Designing an antibody Fv against a bacterial carrier domain

The starting design is an antibody Fv, a pair of heavy and light variable domains, set against a bacterial carrier domain-containing protein.

Target sequence: MKEKIVAIIREMAAEYGWSVVSDFSDDTVLLESGLDSLGFAILVARLEEELQYDPFSMMDEPVYPRTLGEFVAVYERYAS

Starting design: VH: QVQLQHSGGGLEQPGGSLRISCAASGFTISNKAMSWVRQAPGKGLQWVSTISGDEGTTHYADSVRGRFTVSRDTSKNMVYLQMNSLRVEDTALYYCVKFSSREDFWGQGTLVTVSS VL: DIQMTQSPATLSVSPGETVTLSCRASQSIIFFVAWYRHKAGQAPMILVSGRGVRGSGAPARFSGSGYGTEFTLTITSLQSEDFAVYYCLQLFGYPFTFGQGTKVEVK

Predicted complex (target, then binder):
């Protein structure tokens, strides 16, 4: 899951001309990595298209996942 | 069926202490974030505190930080709010809440009155 | 802290009308918003959350939209139970904050 999400972030960065960090770790703060709020929203929409589900519509705990690790965990929790 | 049952409300003097409780049934609070929301007379809703589901990290509104403590006992399926150094402005109806994207669970509320 | 500002403060309308309520965040909250209907003597009811997700018990006449700092709740064909106070809540960052409320009352 993490590798797929990071690959999509890099793909989007190339497409939209974003300057993102060279290394992504679980502690990477997404809104400090080169994604802004719009980039975050586009990432979620792109992941829904790729994965065919949207965990933000199903969350038991609707809290903003600040780090990459937290973000990945949200997707893994609702993966079928 | 899910229920959040309140207890422990009542009248207290400024500077006093009170503990309010919330018993959950129909779901297990383990690994669930649980929150307190209050409404003072004639006022809107105010978030008070959350205890997170994973590590039990606690968060507080500025107006209560250092005076209130949120805690839980997962073996009893209970959430608590310990209220110390009470002020008149803490007078409110207190709700125990489990937030969700689709279906929140709210208790009936318990009244806390702080007056001399 | 993130401030949530609701408008209008009060709205006087007739049953069957369509209304739009507004909520503005003091900084971007992406889509981490929830809308509640609060009737006197009852617990608040979730209506719509981020990405336009309708609450499981919420009637289809409720819809939400918005991104960033500007959010709206639309109620089509107002019913008698919709005369209540409405709140937006941001769930982006602690402390979580409600808007001050919009009262929807019968004209």
């Amino acid at each position: 899951m993490k590798e797929k999400i990071v690959a999509i972030i890099r793909e989007m960065a190339a497409e939209y001309g974003w300057s993102v960090v060279s290394d992504f770790s679980d502690d990477t703060v997404l809104l400090e990595s080169g994604l802004d709020s719009l980039g975050f929203a586009i990432l979620v929409a792109r992941l829904e298209e790729e994965l065919q589900y949207d965990p933000f519509s199903m969350m038991d705990e609707p809290v903003y996942p600040r780090t990459l690790g937290e973000f990945v965990a949200v997707y893994e929790r609702y993966a079928s | 069926q899910v229920q959040l049952q309140h207890s422990g409300g009542g009248l207290e003097q400024p500077g006093g202490s009170l503990r309010i409780s919330c018993a959950a049934s129909g779901f297990t609070i383990s690994n669930k974030a649980m929150s307190w929301v209050r409404q003072a007379p004639g006022k809107g809703l105010q978030w008070v505190s959350t205890i997170s589901g994973d590590e039990g990290t606690t968060h507080y509104a500025d107006s209560v930080r250092g005076r209130f403590t949120v805690s839980r006992d997962t073996s009893k399926n209970m959430v608590y709010l310990q209220m110390n150094s009470l002020r008149v402005e803490d007078t409110a109806l207190y709700y125990c809440v489990k937030f969700s994207s689709r279906e929140d669970f709210w208790g009936q509320g318990t009244l806390v009155t702080v007056s001399s | 802290d993130i401030q949530m500002t609701q408008s209008p403060a009060t709205l006087s309308v007739s049953p069957g009308e369509t209304v739009t309520l507004s909520c503005r965040a003091s900084q971007s909250i992406i889509f981490f918003v929830a809308w509640y209907r609060h009737k006197a003597g009852q617990a608040p009811m979730i209506l719509v959350s981020g990405r336009g997700v309708r609450g499981s018990g919420a009637p289809a006449r409720f819809s939400g939209s918005g991104y960033g700092t500007e959010f709206t709740l639309t109620i089509t064909s107002l019913q008698s139970e919709d005369f209540a106070v409405y709140y937006c809540l941001q769930l982006f960052g602690y402390p979580f904050t409600f808007g001050q409320g919009t009262k929807v009352e019968v004209k």

All structures and binding changes described here are computed, and none is confirmed by measurement. Antibody residues carry the prefix H: or L: and are numbered sequentially along each chain; residues without a prefix belong to the target.

The light chain covers a largely hydrophobic surface. L:I30, L:F31 and L:F32 of CDR-L1 lie across the target helix bearing S37, F40, A41 and V44 and reach F56 and Y64, while L:R51 forms salt bridges with E48 and D54. The heavy chain meets the target loop from M59 to P62, where H:K32 and H:K98 pair with D60 and two CDR-H3 serines hydrogen-bond to the backbone. Each design below is compared with the parent sequence, meaning the best one found up to that point.

With L:G93D, the complex is predicted to be more tightly bound. Neither the glycine nor the aspartate at this CDR-L3 position makes a lasting contact with the target, so the contacts do not explain the gain. Replacing a flexible glycine may steady the loop, but that is conjecture. The change enters the parent sequence.

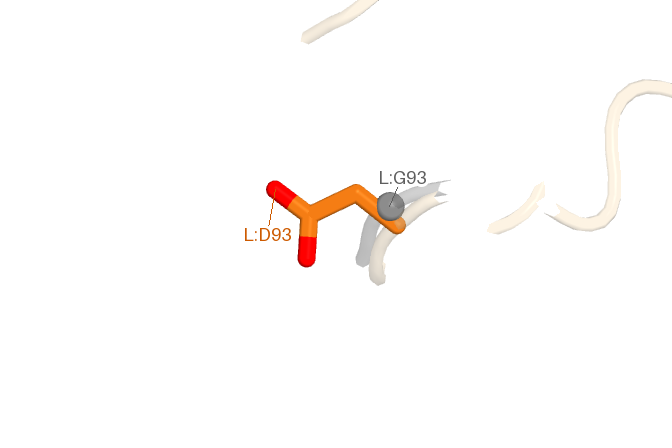
The site of L:G93D, with no target residue near enough to draw; close-ups show old side chains in gray, new ones in orange and target residues in blue. Dashes in these pictures mark polar contacts in a single prediction; the text counts only contacts that most of the models share.

The next design carries L:F32Y and is predicted to bind far more weakly than the parent sequence. In CDR-L1, L:F32 nestles among F40, F56, V63, Y64 and P65. Tyrosine adds only a hydroxyl, yet the antibody can no longer be placed reliably on the target. A snug, nonpolar site probably offers that group neither room nor a hydrogen-bond partner. The phenylalanine stays.

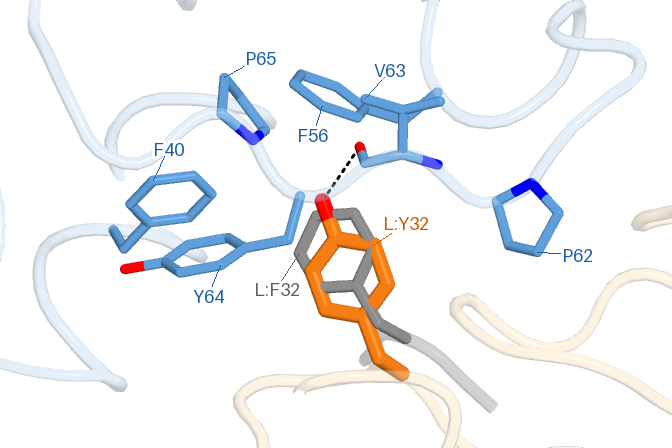
L:F32Y among target residues F40, F56, V63, Y64 and P65.

Modelling L:F32L suggests much poorer binding, again without a dependable bound structure. Leucine is hydrophobic, but it is smaller and lacks the flat ring that meets the target's aromatic residues. Taken with the tyrosine result, this implies that the site selects for shape as well as nonpolar character. The change is dropped.

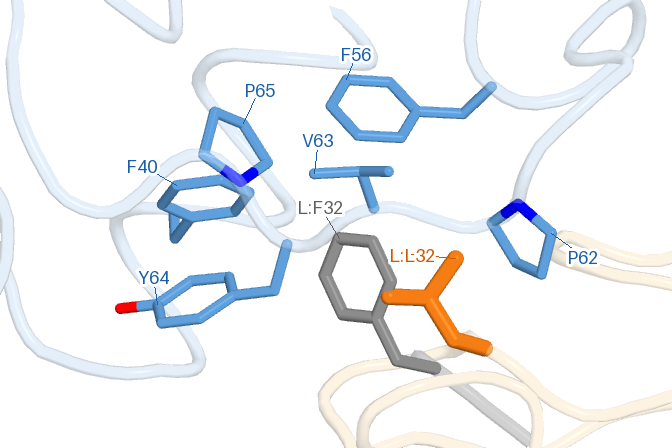
L:F32L with target residues F40, F56, P62 and Y64.

When H:D54Y and H:S101D are made together, predicted binding goes down sharply. In CDR-H2, the new tyrosine reaches R77, where the aspartate had no regular partner. In CDR-H3, H:D101 still touches S57 and bonds with M59, but loses the serine's hydrogen bond to the F56 backbone. A carboxylate may be unwelcome beside backbone carbonyls on an already acidic target, although the two changes cannot be judged separately. New hydrogen bonds from H:G53 and L:Y67 do not compensate, and neither change is kept.

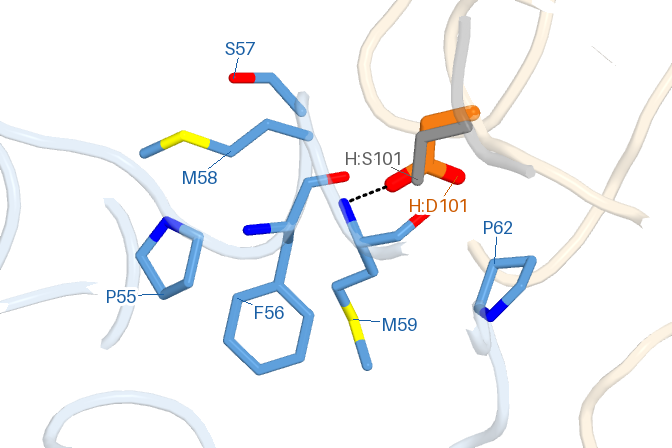
H:S101D beside target residues F56, S57, M58 and M59.

Compared with the parent sequence, H:S100D with H:S101G produces much looser binding in the model. Both serines lose their hydrogen bonds to the target backbone. H:G101 only grazes D60 and P62, while H:D100 brings a negative charge close to that of D60. Repulsion is a plausible contributor, particularly as the salt bridge from H:K32 to D60 also disappears, along with the contact between H:F99 and P62. The pair is discarded.

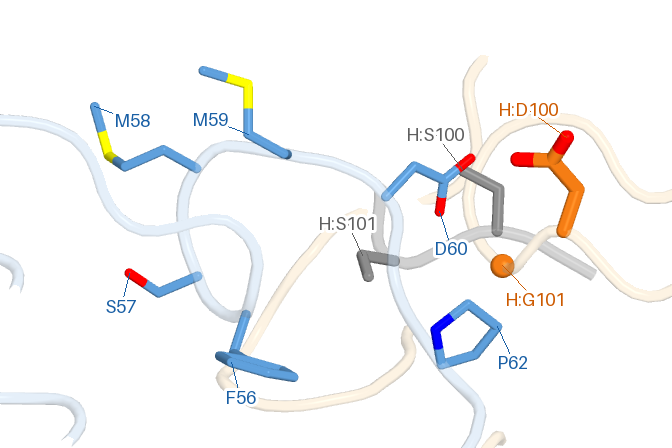
H:S100D and H:S101G along the target stretch from F56 to D60, with P62.

As a result of L:I30Y, predicted affinity decreases greatly. The CDR-L1 isoleucine fits between L31, S37, F40 and Y64 of the target, whereas the tyrosine design yields no trustworthy arrangement of the complex. The likely difficulty is a long, polar-tipped ring in a space suited to a compact aliphatic group. L:I30 is retained.

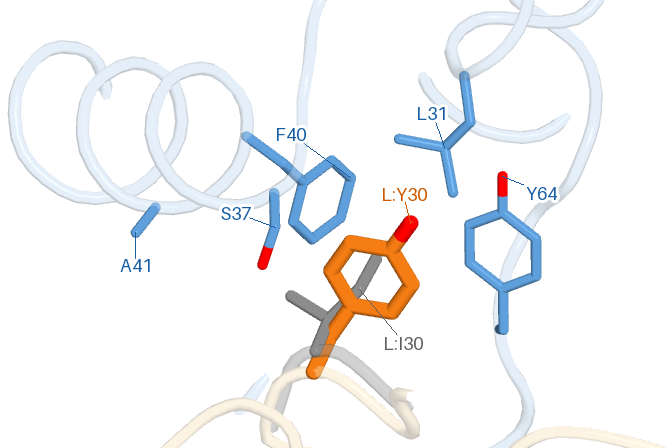
L:I30Y with target residues L31, S37, F40 and Y64.

With H:S100Y, the modelled complex seems more loosely bound. The tyrosine rests against D60, but the serine's hydrogen bond to the M59 backbone is gone. So are the salt bridge from H:K32 and the bonds from H:S101 to F56 and M59. Bulk here appears to push CDR-H3 out of register with the target loop, showing how an added contact can come at the expense of its neighbors. The parent sequence is unchanged.

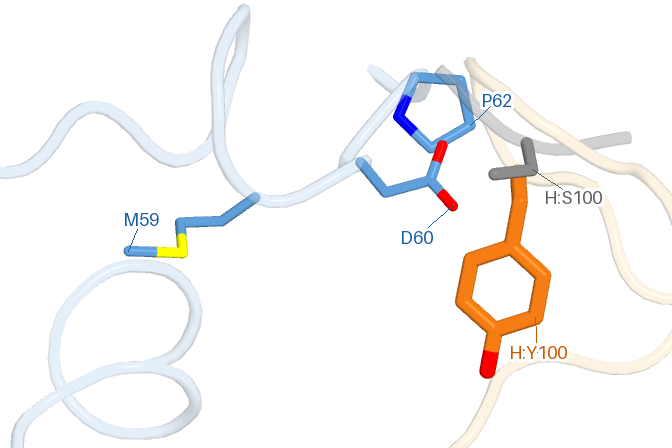
H:S100Y next to target residues M59, D60 and P62.

A design combining H:D54N, L:R51N and L:L91G is expected to bind far more weakly than the parent sequence. Its position on the target is too uncertain for new contacts to be read. H:D54 had no consistent contact, but L:R51 in CDR-L2 touched V44 and paired with E48 and D54, and L:L91 in CDR-L3 lay against P62. The design thus removes both charge pairing and hydrophobic surface, and this comparison cannot divide the cost. None of the changes is carried forward.

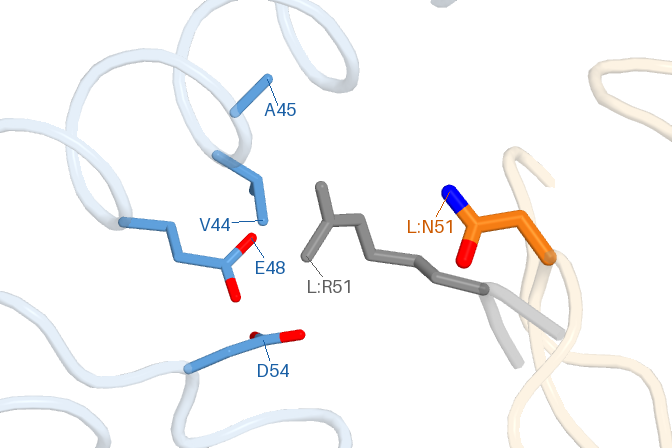
L:R51N, with the variant laid onto the earlier design's pose, near target residues V44, A45, E48 and D54.

Modelling H:F99T, H:S100G and H:S101V together suggests better binding. H:T99 and H:G100 only brush the target, giving up the phenylalanine's contact with P62 and the serine's bond to M59. H:V101 loses the hydrogen bond to F56 but keeps the backbone-to-backbone bond with M59, and its side chain sits against S57, M59 and P62. One reading is that two smaller residues let the loop settle while valine supplies the nonpolar contact. The credit belongs to the group, and all three changes join the parent sequence.

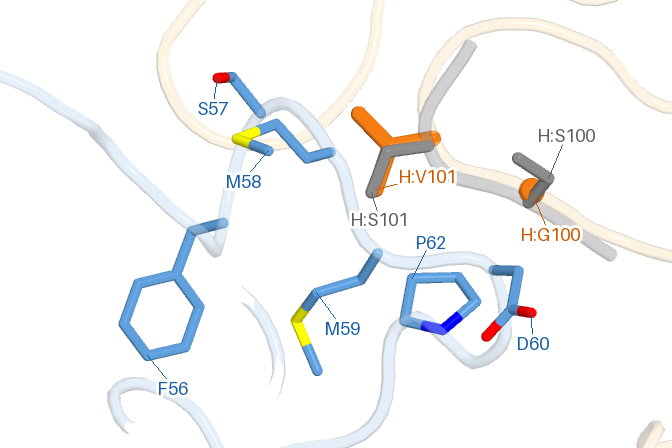
H:S100G and H:S101V with target residues F56, S57, M59, D60 and P62.

With H:G53F and L:F32I, predicted binding falls steeply, and no reliable complex emerges. H:G53 in CDR-H2 lies just within reach of E61, so a phenylalanine there could crowd the interface. Isoleucine, meanwhile, takes the ring of L:F32 out of the site around F40, F56 and Y64. The earlier replacements of L:F32 make that loss a likely cause, though H:G53F is not tested alone. Both changes are set aside.

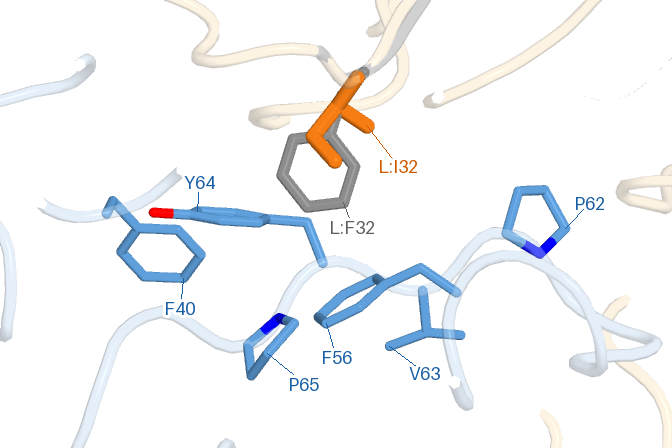
L:F32I among target residues F40, F56, V63, Y64 and P65.

Relative to the parent sequence, H:T99G, H:V101F and L:Y94E give looser predicted binding. H:F101 still meets M59 and P62, but loses valine's contact with S57 and its backbone bond to M59, perhaps because the larger ring holds the two backbones apart. H:G99 merely skims D60, and L:E94 in CDR-L3 gives up the tyrosine's faint contact with E61 and V63 while adding negative charge. Elsewhere, H:A33 gains a bond to E61 and L:F32 loses touch with P65. No single cause can be assigned, and the design is not kept.

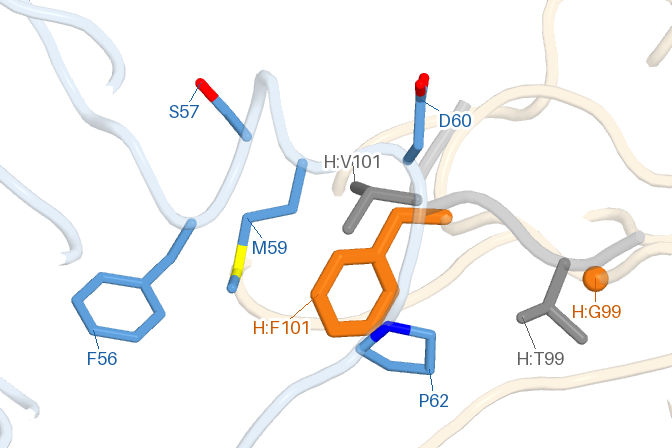
H:T99G and H:V101F near target residues S57, M59, D60 and P62.

As a result of L:R51N alone, predicted affinity drops markedly. Arginine lies against V44 and D54 and forms salt bridges with E48 and D54; the short, neutral asparagine makes no persistent contact. This acidic patch appears to need both reach and positive charge. The result also suggests that L:R51N could account for much of the loss in the earlier design containing it. The arginine remains.

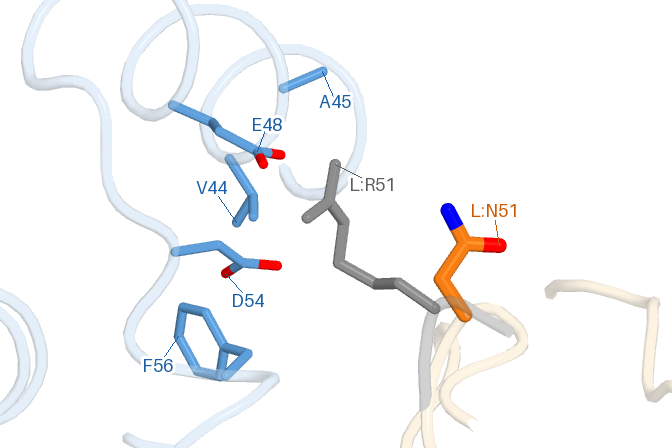
L:R51N facing target residues V44, E48 and D54.

With H:N31D, the modelled complex seems about as tightly bound as before. This CDR-H1 asparagine has no stable contact, and the aspartate only just reaches R77. Opposite charges that scarcely meet at the edge of an interface probably contribute little. The parent sequence stays as it is.

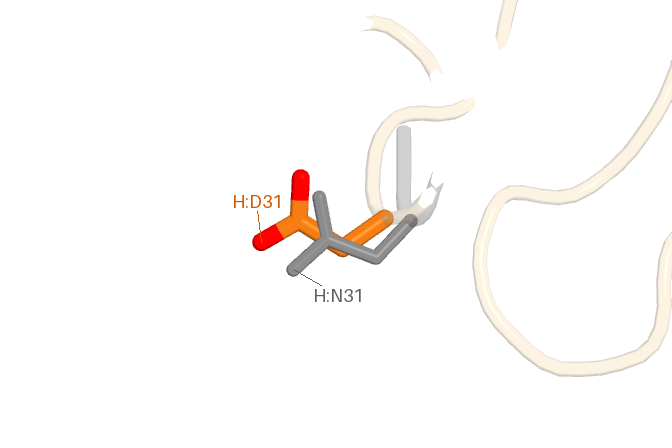
The site of H:N31D, with no target residue close enough to be shown.

A design pairing H:N31D with H:E103D is predicted to bind more strongly than the parent sequence. H:D31 now grazes E61, and position 103 of CDR-H3 has no sustained target contact with either side chain. The differences lie nearby: H:A33 trades its packing against E61 for a backbone hydrogen bond, and H:V101 leaves S57 and shifts its backbone bond from M59 to D60. Since H:N31D alone made little difference, the shorter acid at 103, by itself or in combination, may adjust how the loops sit. Both changes are adopted.

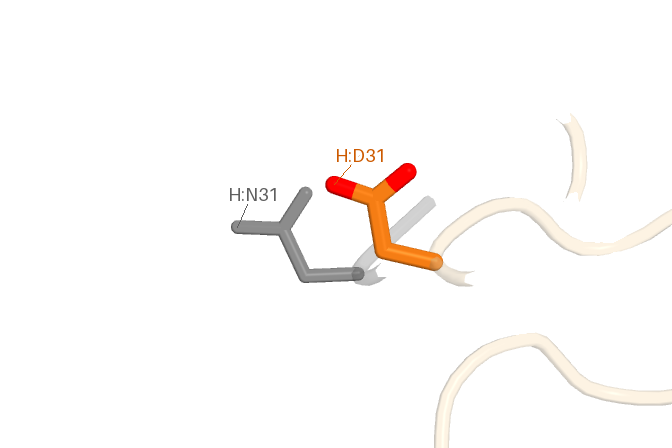
H:N31D in the design that also carries H:E103D, with no target residue within drawing range.

Modelling H:R102H with L:F31N suggests far poorer binding, and leaves the antibody's placement in doubt. H:R102 in CDR-H3 had hydrogen-bonded to the S57 backbone, which the shorter histidine may not reach. L:F31 had covered F40, A41, V44 and F56, a nonpolar patch that a small amide is ill suited to fill. Either loss could matter, and the parent sequence keeps both residues.

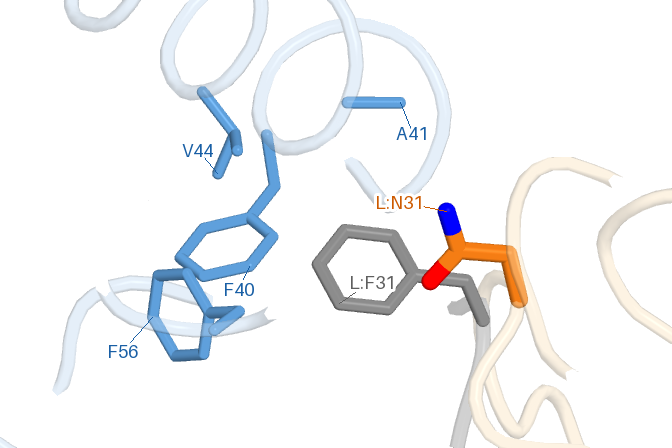
L:F31N over target residues F40, A41, V44 and F56.

When L:I30V, L:F31I and L:F92W are combined, predicted binding declines sharply. L:V30 keeps S37 and F40 but no longer reaches L31 or Y64, and L:I31 retains only A41. In CDR-L3, L:W92 preserves the phenylalanine's contacts with L31 and Y64 and adds R66, including a backbone hydrogen bond. The heavy chain also shifts, losing its backbone bonds to D60 and E61. Thinner CDR-L1 packing probably outweighs the new contacts, although the tryptophan's own effect is unknown. These changes are not retained.

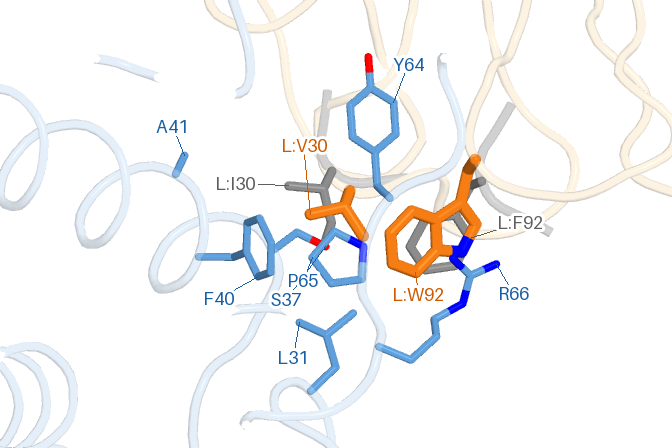
L:I30V and L:F92W with target residues L31, S37, F40, Y64 and R66.

Compared with the parent sequence, H:D31I with H:T99W produces looser binding in the model. Isoleucine loses the aspartate's marginal contact with E61. Tryptophan presses against P62, much as the original phenylalanine did, where threonine only skirted D60, E61 and P62. These contacts do not clearly explain the decline, though a large ring may hinder the loop's fit. Neither change is kept.

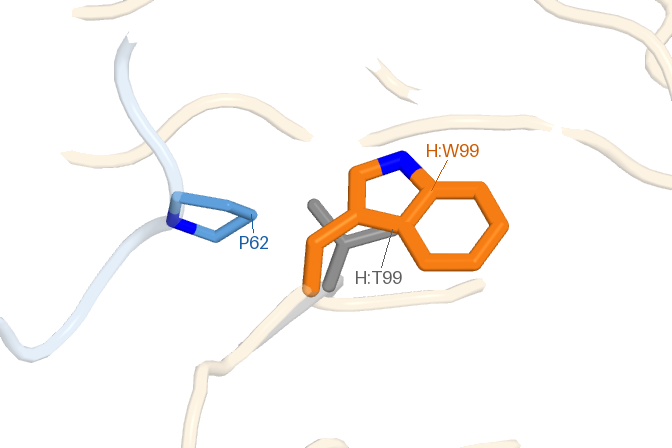
H:T99W beside target residue P62.

The best design overall therefore carries H:N31D, H:F99T, H:S100G, H:S101V, H:E103D and L:G93D. It is predicted to bind far better than the starting design, and its interface is modelled with confidence.

Final design: VH: QVQLQHSGGGLEQPGGSLRISCAASGFTISDKAMSWVRQAPGKGLQWVSTISGDEGTTHYADSVRGRFTVSRDTSKNMVYLQMNSLRVEDTALYYCVKTGVRDDFWGQGTLVTVSS VL: DIQMTQSPATLSVSPGETVTLSCRASQSIIFFVAWYRHKAGQAPMILVSGRGVRGSGAPARFSGSGYGTEFTLTITSLQSEDFAVYYCLQLFDYPFTFGQGTKVEVK

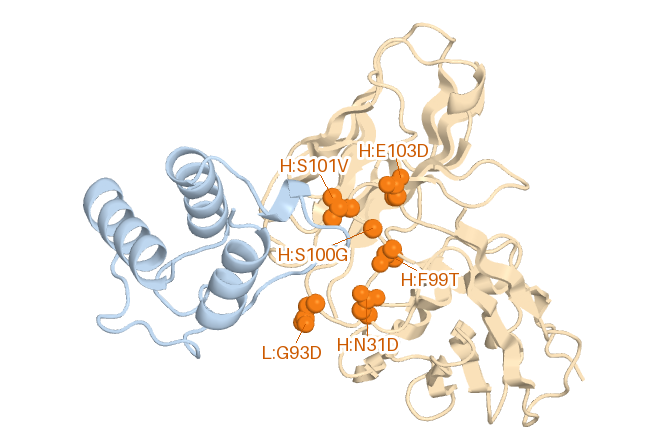
The whole final complex, with the target in pale blue, the antibody in pale orange and side chains that differ from the start as orange spheres.

Against this target, the predictions favor closely fitted hydrophobic side chains in CDR-L1: isoleucine at L:30 against L31, F40 and Y64, phenylalanine at L:31 over F40, A41, V44 and F56, and phenylalanine at L:32 against F56, V63 and Y64. L:L91 and L:F92 extend this nonpolar surface. The acidic residues are best met with long, positive side chains, L:R51 for E48 and D54, and H:K32 and H:K98 for D60. Along the loop from M59 to P62, the favored combination is small residues at H:99 and H:100 and a compact hydrophobe at H:101, with the backbone free to hydrogen-bond and H:R102 reaching S57.

The predictions argue most clearly against replacing L:F32, even conservatively, enlarging L:I30 to tyrosine, removing L:R51 or adding bulk at H:100. On the weaker evidence of combined changes, they also disfavor shrinking L:F31, large rings at H:99 or H:101, and acids at H:100 or H:101. Aspartates outside the direct contacts, as at L:93 and H:103, appear compatible with better predicted binding.